The binder covered a mostly helical patch at the C-terminal end of a gamma-glutamylcyclotransferase family protein, where methionine, valine and leucine side chains lay among polar and charged ones.

Target sequence: MHLQTEKTSVFFYGLFMDEAVLASRGIRPSSAVVGYLENYGLRIGERATLVPDEGNRAYGVLMQVPADDLADLYSQDSVADYAPESIFVTLPDGRREPAVCYNLPASRLTGTNARYATDLMVLANRLGLPESYLRQIEKYLR

Starting minibinder sequence: MEDFEDDIEEAEARARARLLRYLIRRVKEDPDGESVSRRYELAAYVVKDYTDYEEIVEEFERFLEAIREVKER

Co-folded model of the target and the binder:
Amino acid sequence: MHLQTEKTSVFFYGLFMDEAVLASRGIRPSSAVVGYLENYGLRIGERATLVPDEGNRAYGVLMQVPADDLADLYSQDSVADYAPESIFVTLPDGRREPAVCYNLPASRLTGTNARYATDLMVLANRLGLPESYLRQIEKYLR
Amino acid sequence: MEDFEDDIEEAEARARARLLRYLIRRVKEDPDGESVSRRYELAAYVVKDYTDYEEIVEEFERFLEAIREVKER
């Protein structure tokens, strides 16, 4: 029971960009805005993460999510080894907003997942992410 | 109620048609056989369960035509 819910600014760049996926987990963000991280790149192994990547951009959705819901989301087995990282999200109007994203340690970035890449392509297109970014995700469809 | 749900489904169909048009351009831009095969698999996934949408079927047919054209070169 929450009398007043503390919100966290979180940047989702994987399948959690899909509000329907979040809703299936009982999470309703209070806002959702497409943005990007300068000097980060997407990597897709069995699971997705962002890594430092000078000159590149990683796209995603900046959301306001109840802090307890966010903690519960990342306590699930499939993402429990993701760790929070403080970042600045660049928004369409040029503003930079502090947020957290959850990234996979380098030792866990292994394997491939064509189904994840397929689902991410469909979602990224639905969100209107740039075609140059779709071309990056496309490389993971193997 | 039904109007809202129909609007959502039509928006999804339009987004999928847009993705098919992207794939058409990519076949022409990068006709490498492995890349074309991966795009075909994605295109088939995009069309799945949407075959009663005329725009989607039309774009998929155009996608297949683009593949034939690049293979004939």

The binder's first helix ran from target Asn125 and Arg126 to Glu131, Arg135 and Glu138, while its second met the target around Thr118, Met121 and Leu141. The binder had 73 residues, so any higher number belongs to the target, and every substitution was in the binder. All structures and binding effects described here were computed, not measured.

Should tyrosine 45 to arginine and valine 46 to isoleucine be adopted, the prediction was that the target would be held far more weakly. Tyr45 had rested against target Thr118 and Val122 and hydrogen-bonded to Asp119. Arginine kept only Thr118 and brought a positive charge near Arg115, a plausible penalty. Position 46 merely grazed Val122 either way.

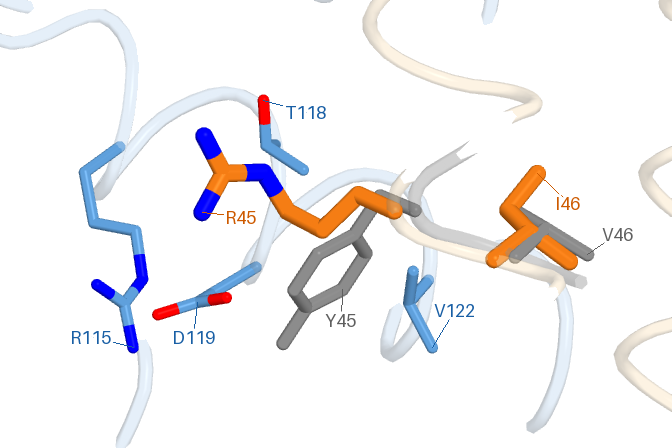
Tyrosine 45 to arginine and valine 46 to isoleucine, with old side chains gray, new ones orange, and target Arg115, Thr118, Asp119 and Val122 blue. These views use one predicted model apiece and draw its polar contacts as dashes; some don't hold up in repeat predictions, and the text doesn't count them.

The variant with glutamate 12 to leucine and leucine 42 to methionine was predicted to bind far less strongly than the running best, still the starting design. Glu12 had formed a salt bridge with target Arg126, and Leu42 had leaned on Met121. The variant could not be placed reliably, so its contacts were unknown.

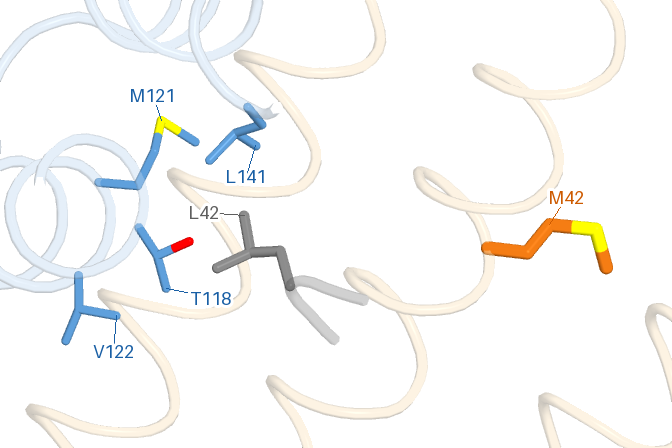
Leucine 42 to methionine, overlaid on the earlier pose, near target Met121 and Leu141.

In the model, tyrosine 45 to tryptophan appeared to compromise binding. The larger ring lay against target Arg115, giving up Thr118, Val122 and the hydrogen bond to Asp119. Being aromatic was apparently not enough, and tyrosine's size or hydroxyl probably mattered.

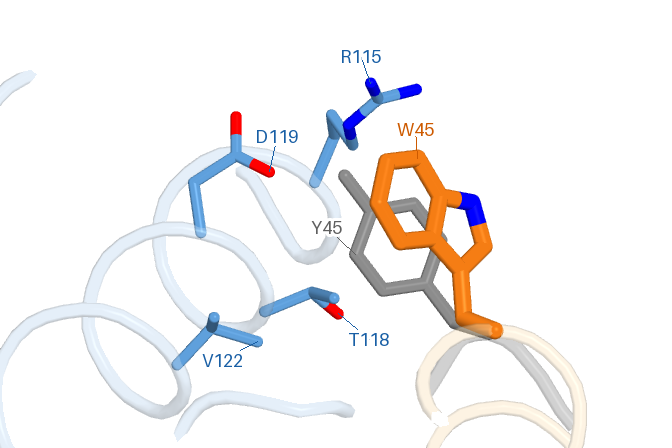
Tyrosine 45 to tryptophan beside target Arg115, Thr118, Asp119 and Val122.

What arginine 18 to glutamine and glutamate 29 to glutamine did was reduce predicted binding. Arg18 had hydrogen-bonded to target Asn125, including its backbone, whereas the shorter glutamine hardly reached it. Neutral Gln29 lost the salt bridge to Arg135. Either loss could have been responsible.

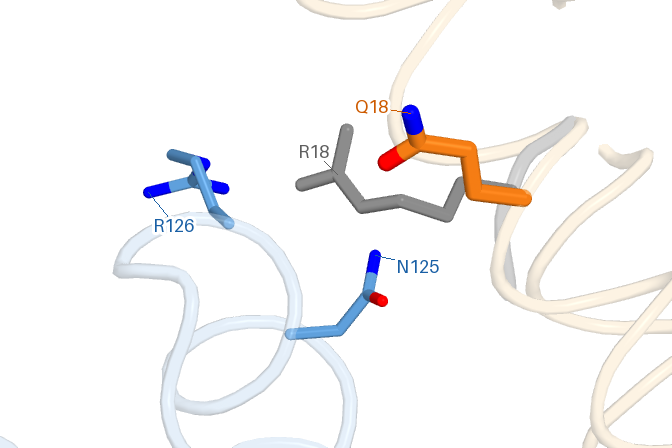
Arginine 18 to glutamine beside target Asn125 and Arg126.

With alanine 15 to serine and tyrosine 45 to glutamate, the target was expected to be held about as tightly. Ser15 kept the backbone hydrogen bond to target Asn125 and added another. Glu45 stayed against Thr118 and traded Val122 and Asp119 for a salt bridge with Arg115, while binder Leu19 gained Met121. Gains and losses may have cancelled, and the running best stayed unchanged.

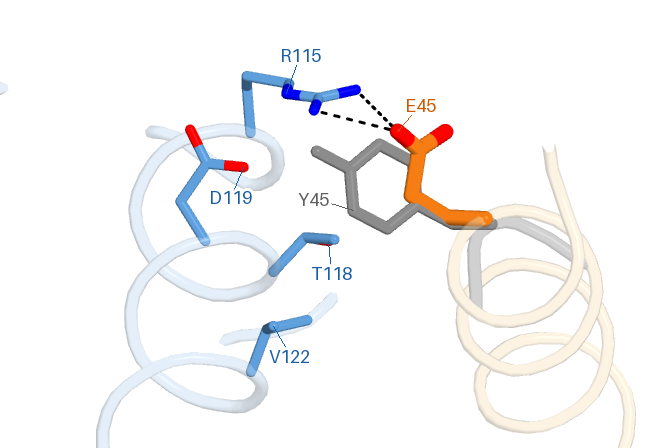
Tyrosine 45 to glutamate beside target Arg115, Thr118, Asp119 and Val122.

The variant with arginine 26 to glutamine and glutamate 29 to glutamine bound less strongly in the model. Gln26 still lay against target Arg135, no longer as a like charge, but the salt bridges from Arg26 to Glu138 and from Glu29 to Arg135 were gone. Those pairings seemed to be worth more than any relief from repulsion.

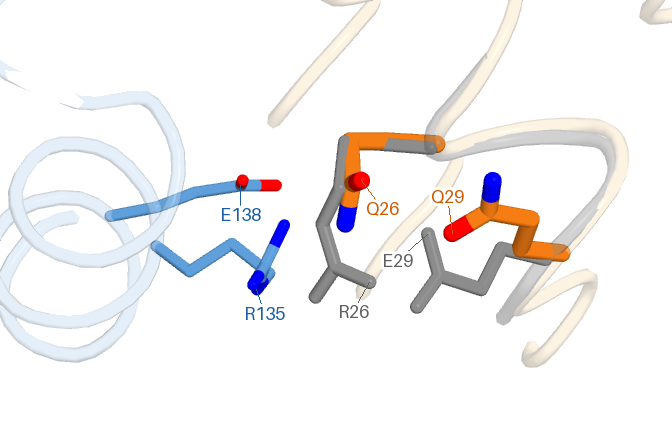
Arginine 26 to glutamine and glutamate 29 to glutamine beside target Arg135 and Glu138.

As computed, arginine 39 to alanine appeared to weaken binding. Arg39 had lain along target Glu138 and formed a salt bridge with it, while alanine made no lasting contact. Made alone, this substitution gave cleaner evidence that Glu138 favored a long, positive partner.

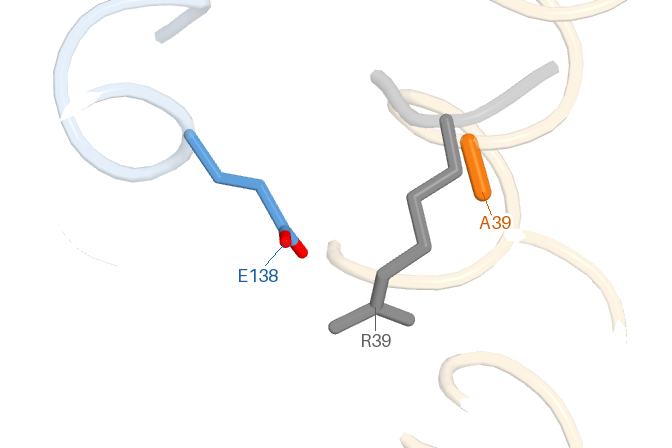
Arginine 39 to alanine beside target Glu138.

The effect of arginine 39 to isoleucine with tyrosine 45 to arginine was to lower predicted binding. Ile39 only brushed target Glu138. Arg45 touched Thr118 and this time paired with Asp119, but again sat close to Arg115. New contacts from binder Ala15 to Arg126 and Leu42 to Thr118 evidently did not compensate.

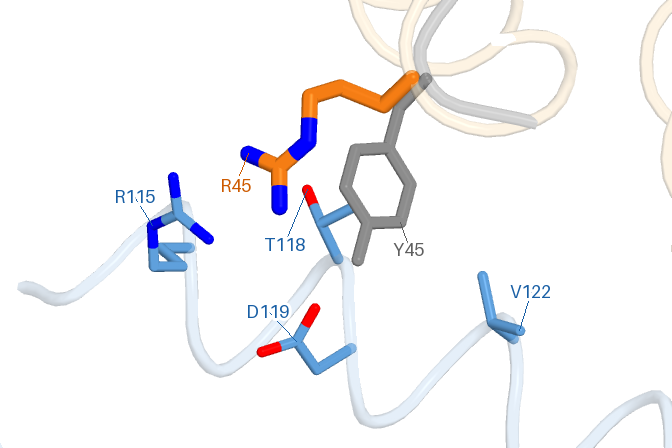
Tyrosine 45 to arginine beside target Arg115, Thr118, Asp119 and Val122.

Were leucine 19 to glutamine and arginine 26 to glutamate adopted, the modelled hold on the target would be far weaker. No trustworthy pose emerged, so only the old contacts offered clues. Glutamine put a polar group where Leu19 had met target Val122 and Asn125, and reversing the charge at position 26 may have turned attraction to Glu138 into repulsion.

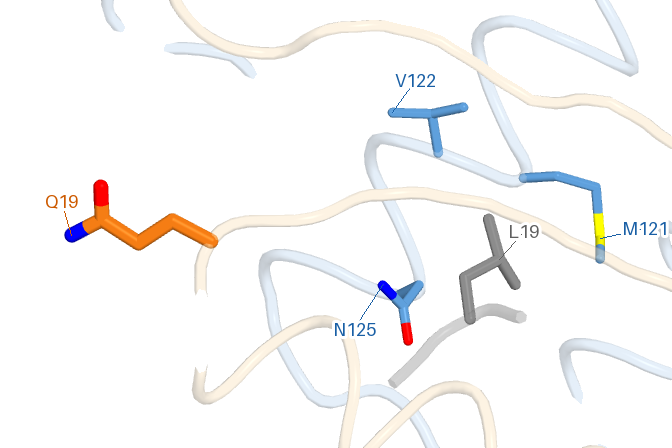
Leucine 19 to glutamine, overlaid on the earlier pose, near target Met121, Val122 and Asn125.

The leucine 42 to alanine variant was predicted to bind less strongly. Alanine touched target Leu141 in place of Met121, and the first helix's contacts changed too: Ala15 lost its hydrogen bond to Asn125, Leu19 left that residue, and Glu12 approached the like charge of target Asp18. Leucine's bulk may have helped to seat both helices.

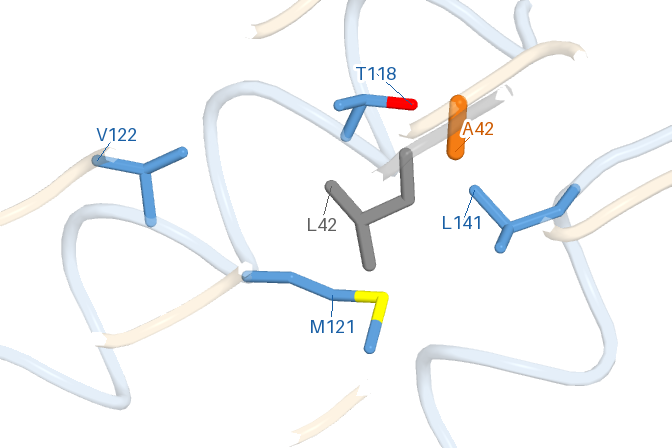
Leucine 42 to alanine near target Met121 and Leu141.

In the model, glutamate 9 to leucine with alanine 15 to asparagine appeared to boost binding. Asn15 kept the backbone hydrogen bond to target Asn125 and also settled against Arg126, while binder Leu19 gained Met121. Position 9 made no lasting contact before or after. The added packing offered a plausible reason, but neither substitution was tested alone. Both were carried forward in the new running best.

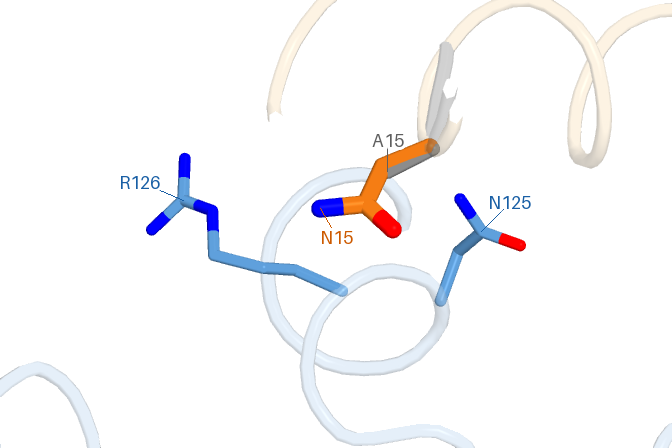
Alanine 15 to asparagine beside target Asn125 and Arg126.

What glutamate 12 to proline and arginine 38 to isoleucine did to this running best was reduce predicted binding. Ile38 kept the contacts with target Leu141 and Arg142, and binder Glu34 and Ser35 gained polar links to Arg142. However, Leu19 left Met121, and proline, which also tends to disturb helices, lost the salt bridge to Arg126. These losses perhaps outweighed the gains.

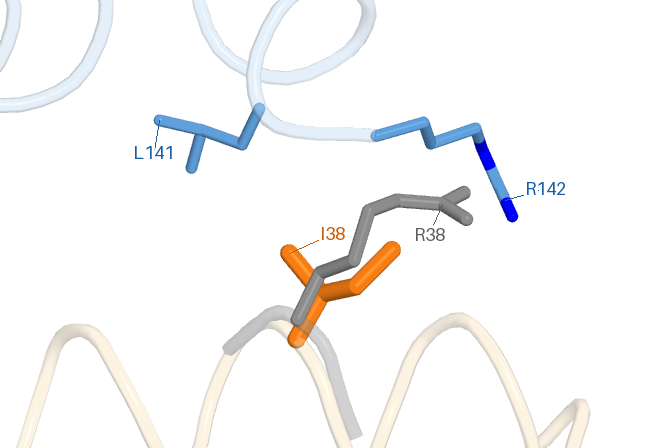
Arginine 38 to isoleucine beside target Leu141 and Arg142.

With arginine 16 to glutamine and tyrosine 45 to lysine, the target was expected to be held far more weakly. Position 16 only skimmed the surface in either form. Lys45 kept target Thr118 and formed a salt bridge with Asp119 but lost Val122, while binder Leu19 and Leu42 lost Met121 and Leu141, respectively. This charge pair seemed a poor replacement for that nonpolar packing.

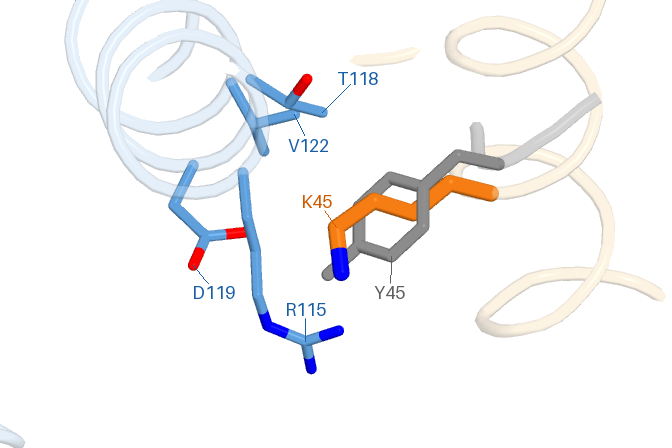
Tyrosine 45 to lysine beside target Arg115, Thr118, Asp119 and Val122.

The glutamate 12 to leucine variant bound far less strongly in the model. The salt bridge with target Arg126 gave way to a glancing touch, and binder Arg38 came close to the like charge of Arg142. With no second substitution to share the blame, the result suggested that the negative charge at position 12 mattered greatly.

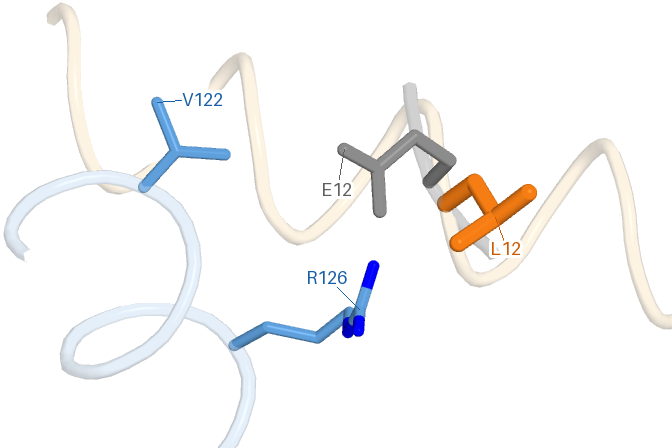
Glutamate 12 to leucine near target Val122 and Arg126.

As computed, arginine 16 to leucine with arginine 18 to threonine appeared to compromise binding. Position 16 remained marginal, but Thr18 lost arginine's hydrogen bonds to target Asn125. Binder Leu19 also left Met121, and Glu29 lost its salt bridge to Arg135. As with glutamine earlier, position 18 may have lacked the necessary reach.

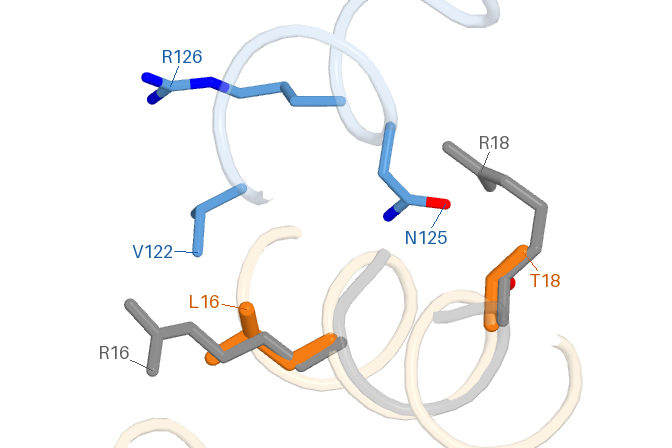
Arginine 16 to leucine and arginine 18 to threonine near target Val122, Asn125 and Arg126.

What glutamate 12 to threonine and leucine 42 to threonine did, basically, was reduce predicted binding sharply. The model found no dependable placement for this variant, leaving its contacts unknown. Thr12 had no charge to offer target Arg126, and Thr42 was smaller and more polar than the leucine that had rested on Met121 and Leu141. Either change, or both, could have unseated the binder.

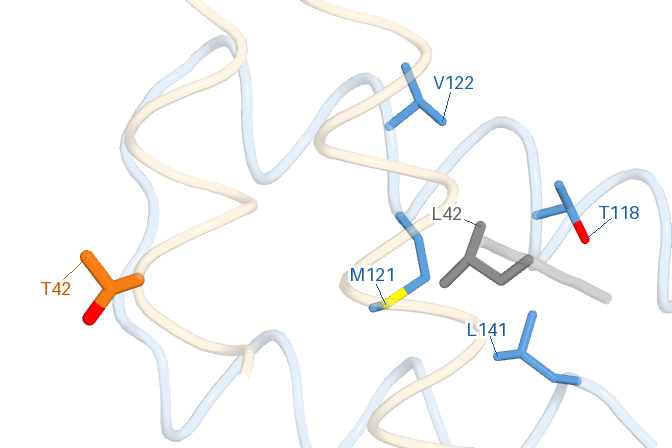
Leucine 42 to threonine, overlaid on the earlier pose, near target Thr118, Met121, Val122 and Leu141.

Should arginine 38 to alanine be adopted, the prediction was that the target would be held more tightly. Alanine still touched target Leu141 but no longer Arg142, which now hydrogen-bonded to binder Ser35. Removing a long, positive side chain may have let Arg142 settle against the binder. This variant became the running best.

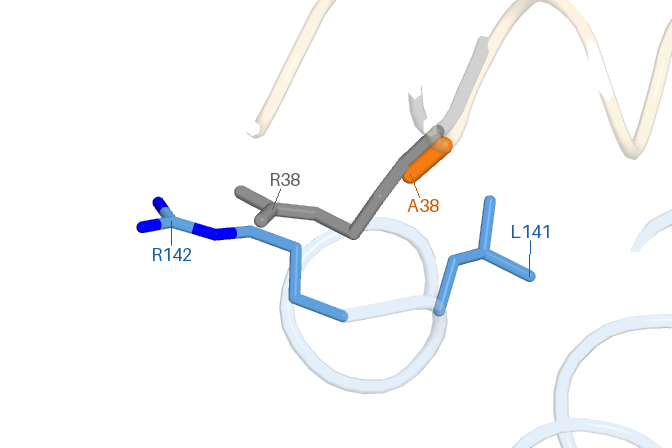
Arginine 38 to alanine beside target Leu141 and Arg142.

The serine 35 to histidine variant was predicted to bind far less strongly. The hydrogen bond to target Arg142 disappeared, histidine found no stable partner, and the binder shifted position. The ring may have been too bulky for a spot that suited a small hydroxyl.

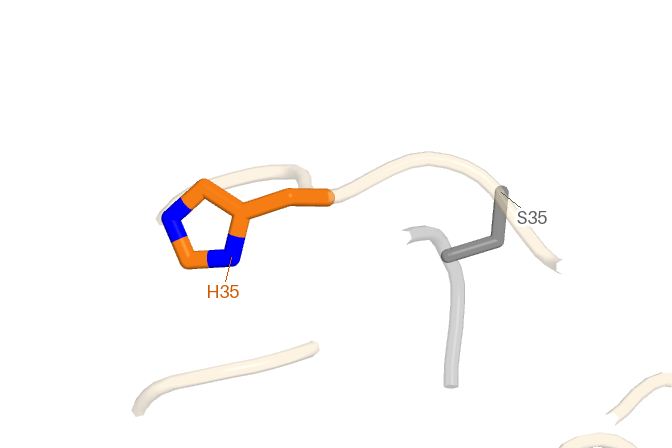
Serine 35 to histidine, with the earlier binder overlaid on the new pose and no target residue near enough to be drawn.

The best design overall carried three substitutions: glutamate 9 to leucine, alanine 15 to asparagine and arginine 38 to alanine. It was predicted to bind more strongly than the starting design, and its interface was modelled with confidence.

Final minibinder sequence: MEDFEDDILEAEARNRARLLRYLIRRVKEDPDGESVSARYELAAYVVKDYTDYEEIVEEFERFLEAIREVKER

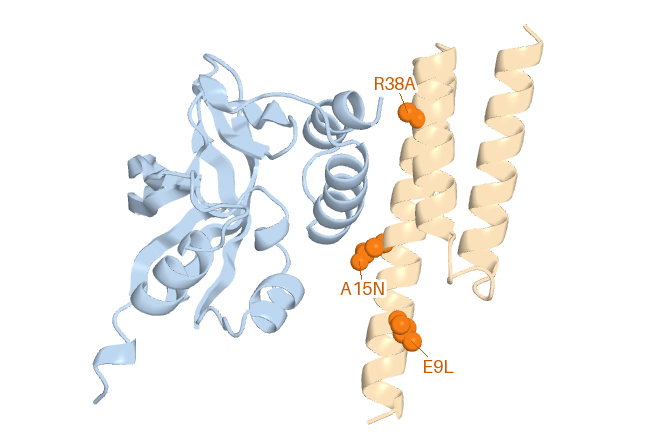
The whole final complex, with the target pale blue, the binder pale orange, and the side chains that differ from the start as orange spheres.

The predictions favored a binder with a nonpolar center and well-matched charges around it. In the center, binder Leu19 and Leu42 between them covered target Met121, Val122 and Leu141, and every variant that replaced either leucine fared worse. Tyr22 lay across Met121, Glu131, Leu134 and Arg135 and hydrogen-bonded to Glu138, although it was never varied. At position 45, tyrosine combined packing on Thr118 and Val122 with a hydrogen bond to Asp119. Glutamate was tolerated there alongside Ser15, whereas variants with tryptophan, arginine or lysine all lost predicted binding.

Around that center, the predictions favored glutamate at binder position 12, near target Arg126, even though their salt bridge was not among the final model's steady contacts. They also favored a long hydrogen-bond donor at 18 for Asn125, arginines at 26 and 39 for Glu138, and glutamate at 29 for Arg135, with the caveat that 18, 26 and 29 were only changed in pairs. Asparagine at 15, introduced together with Leu9, appeared to suit Asn125 and Arg126. Beside Leu141 and Arg142, small side chains did best: alanine at 38 and serine at 35. The changes to avoid, by these predictions, were giving up those salt bridges, making the central leucines smaller or polar, adding bulk at position 35, and placing a positive charge next to target Arg115 or Arg142.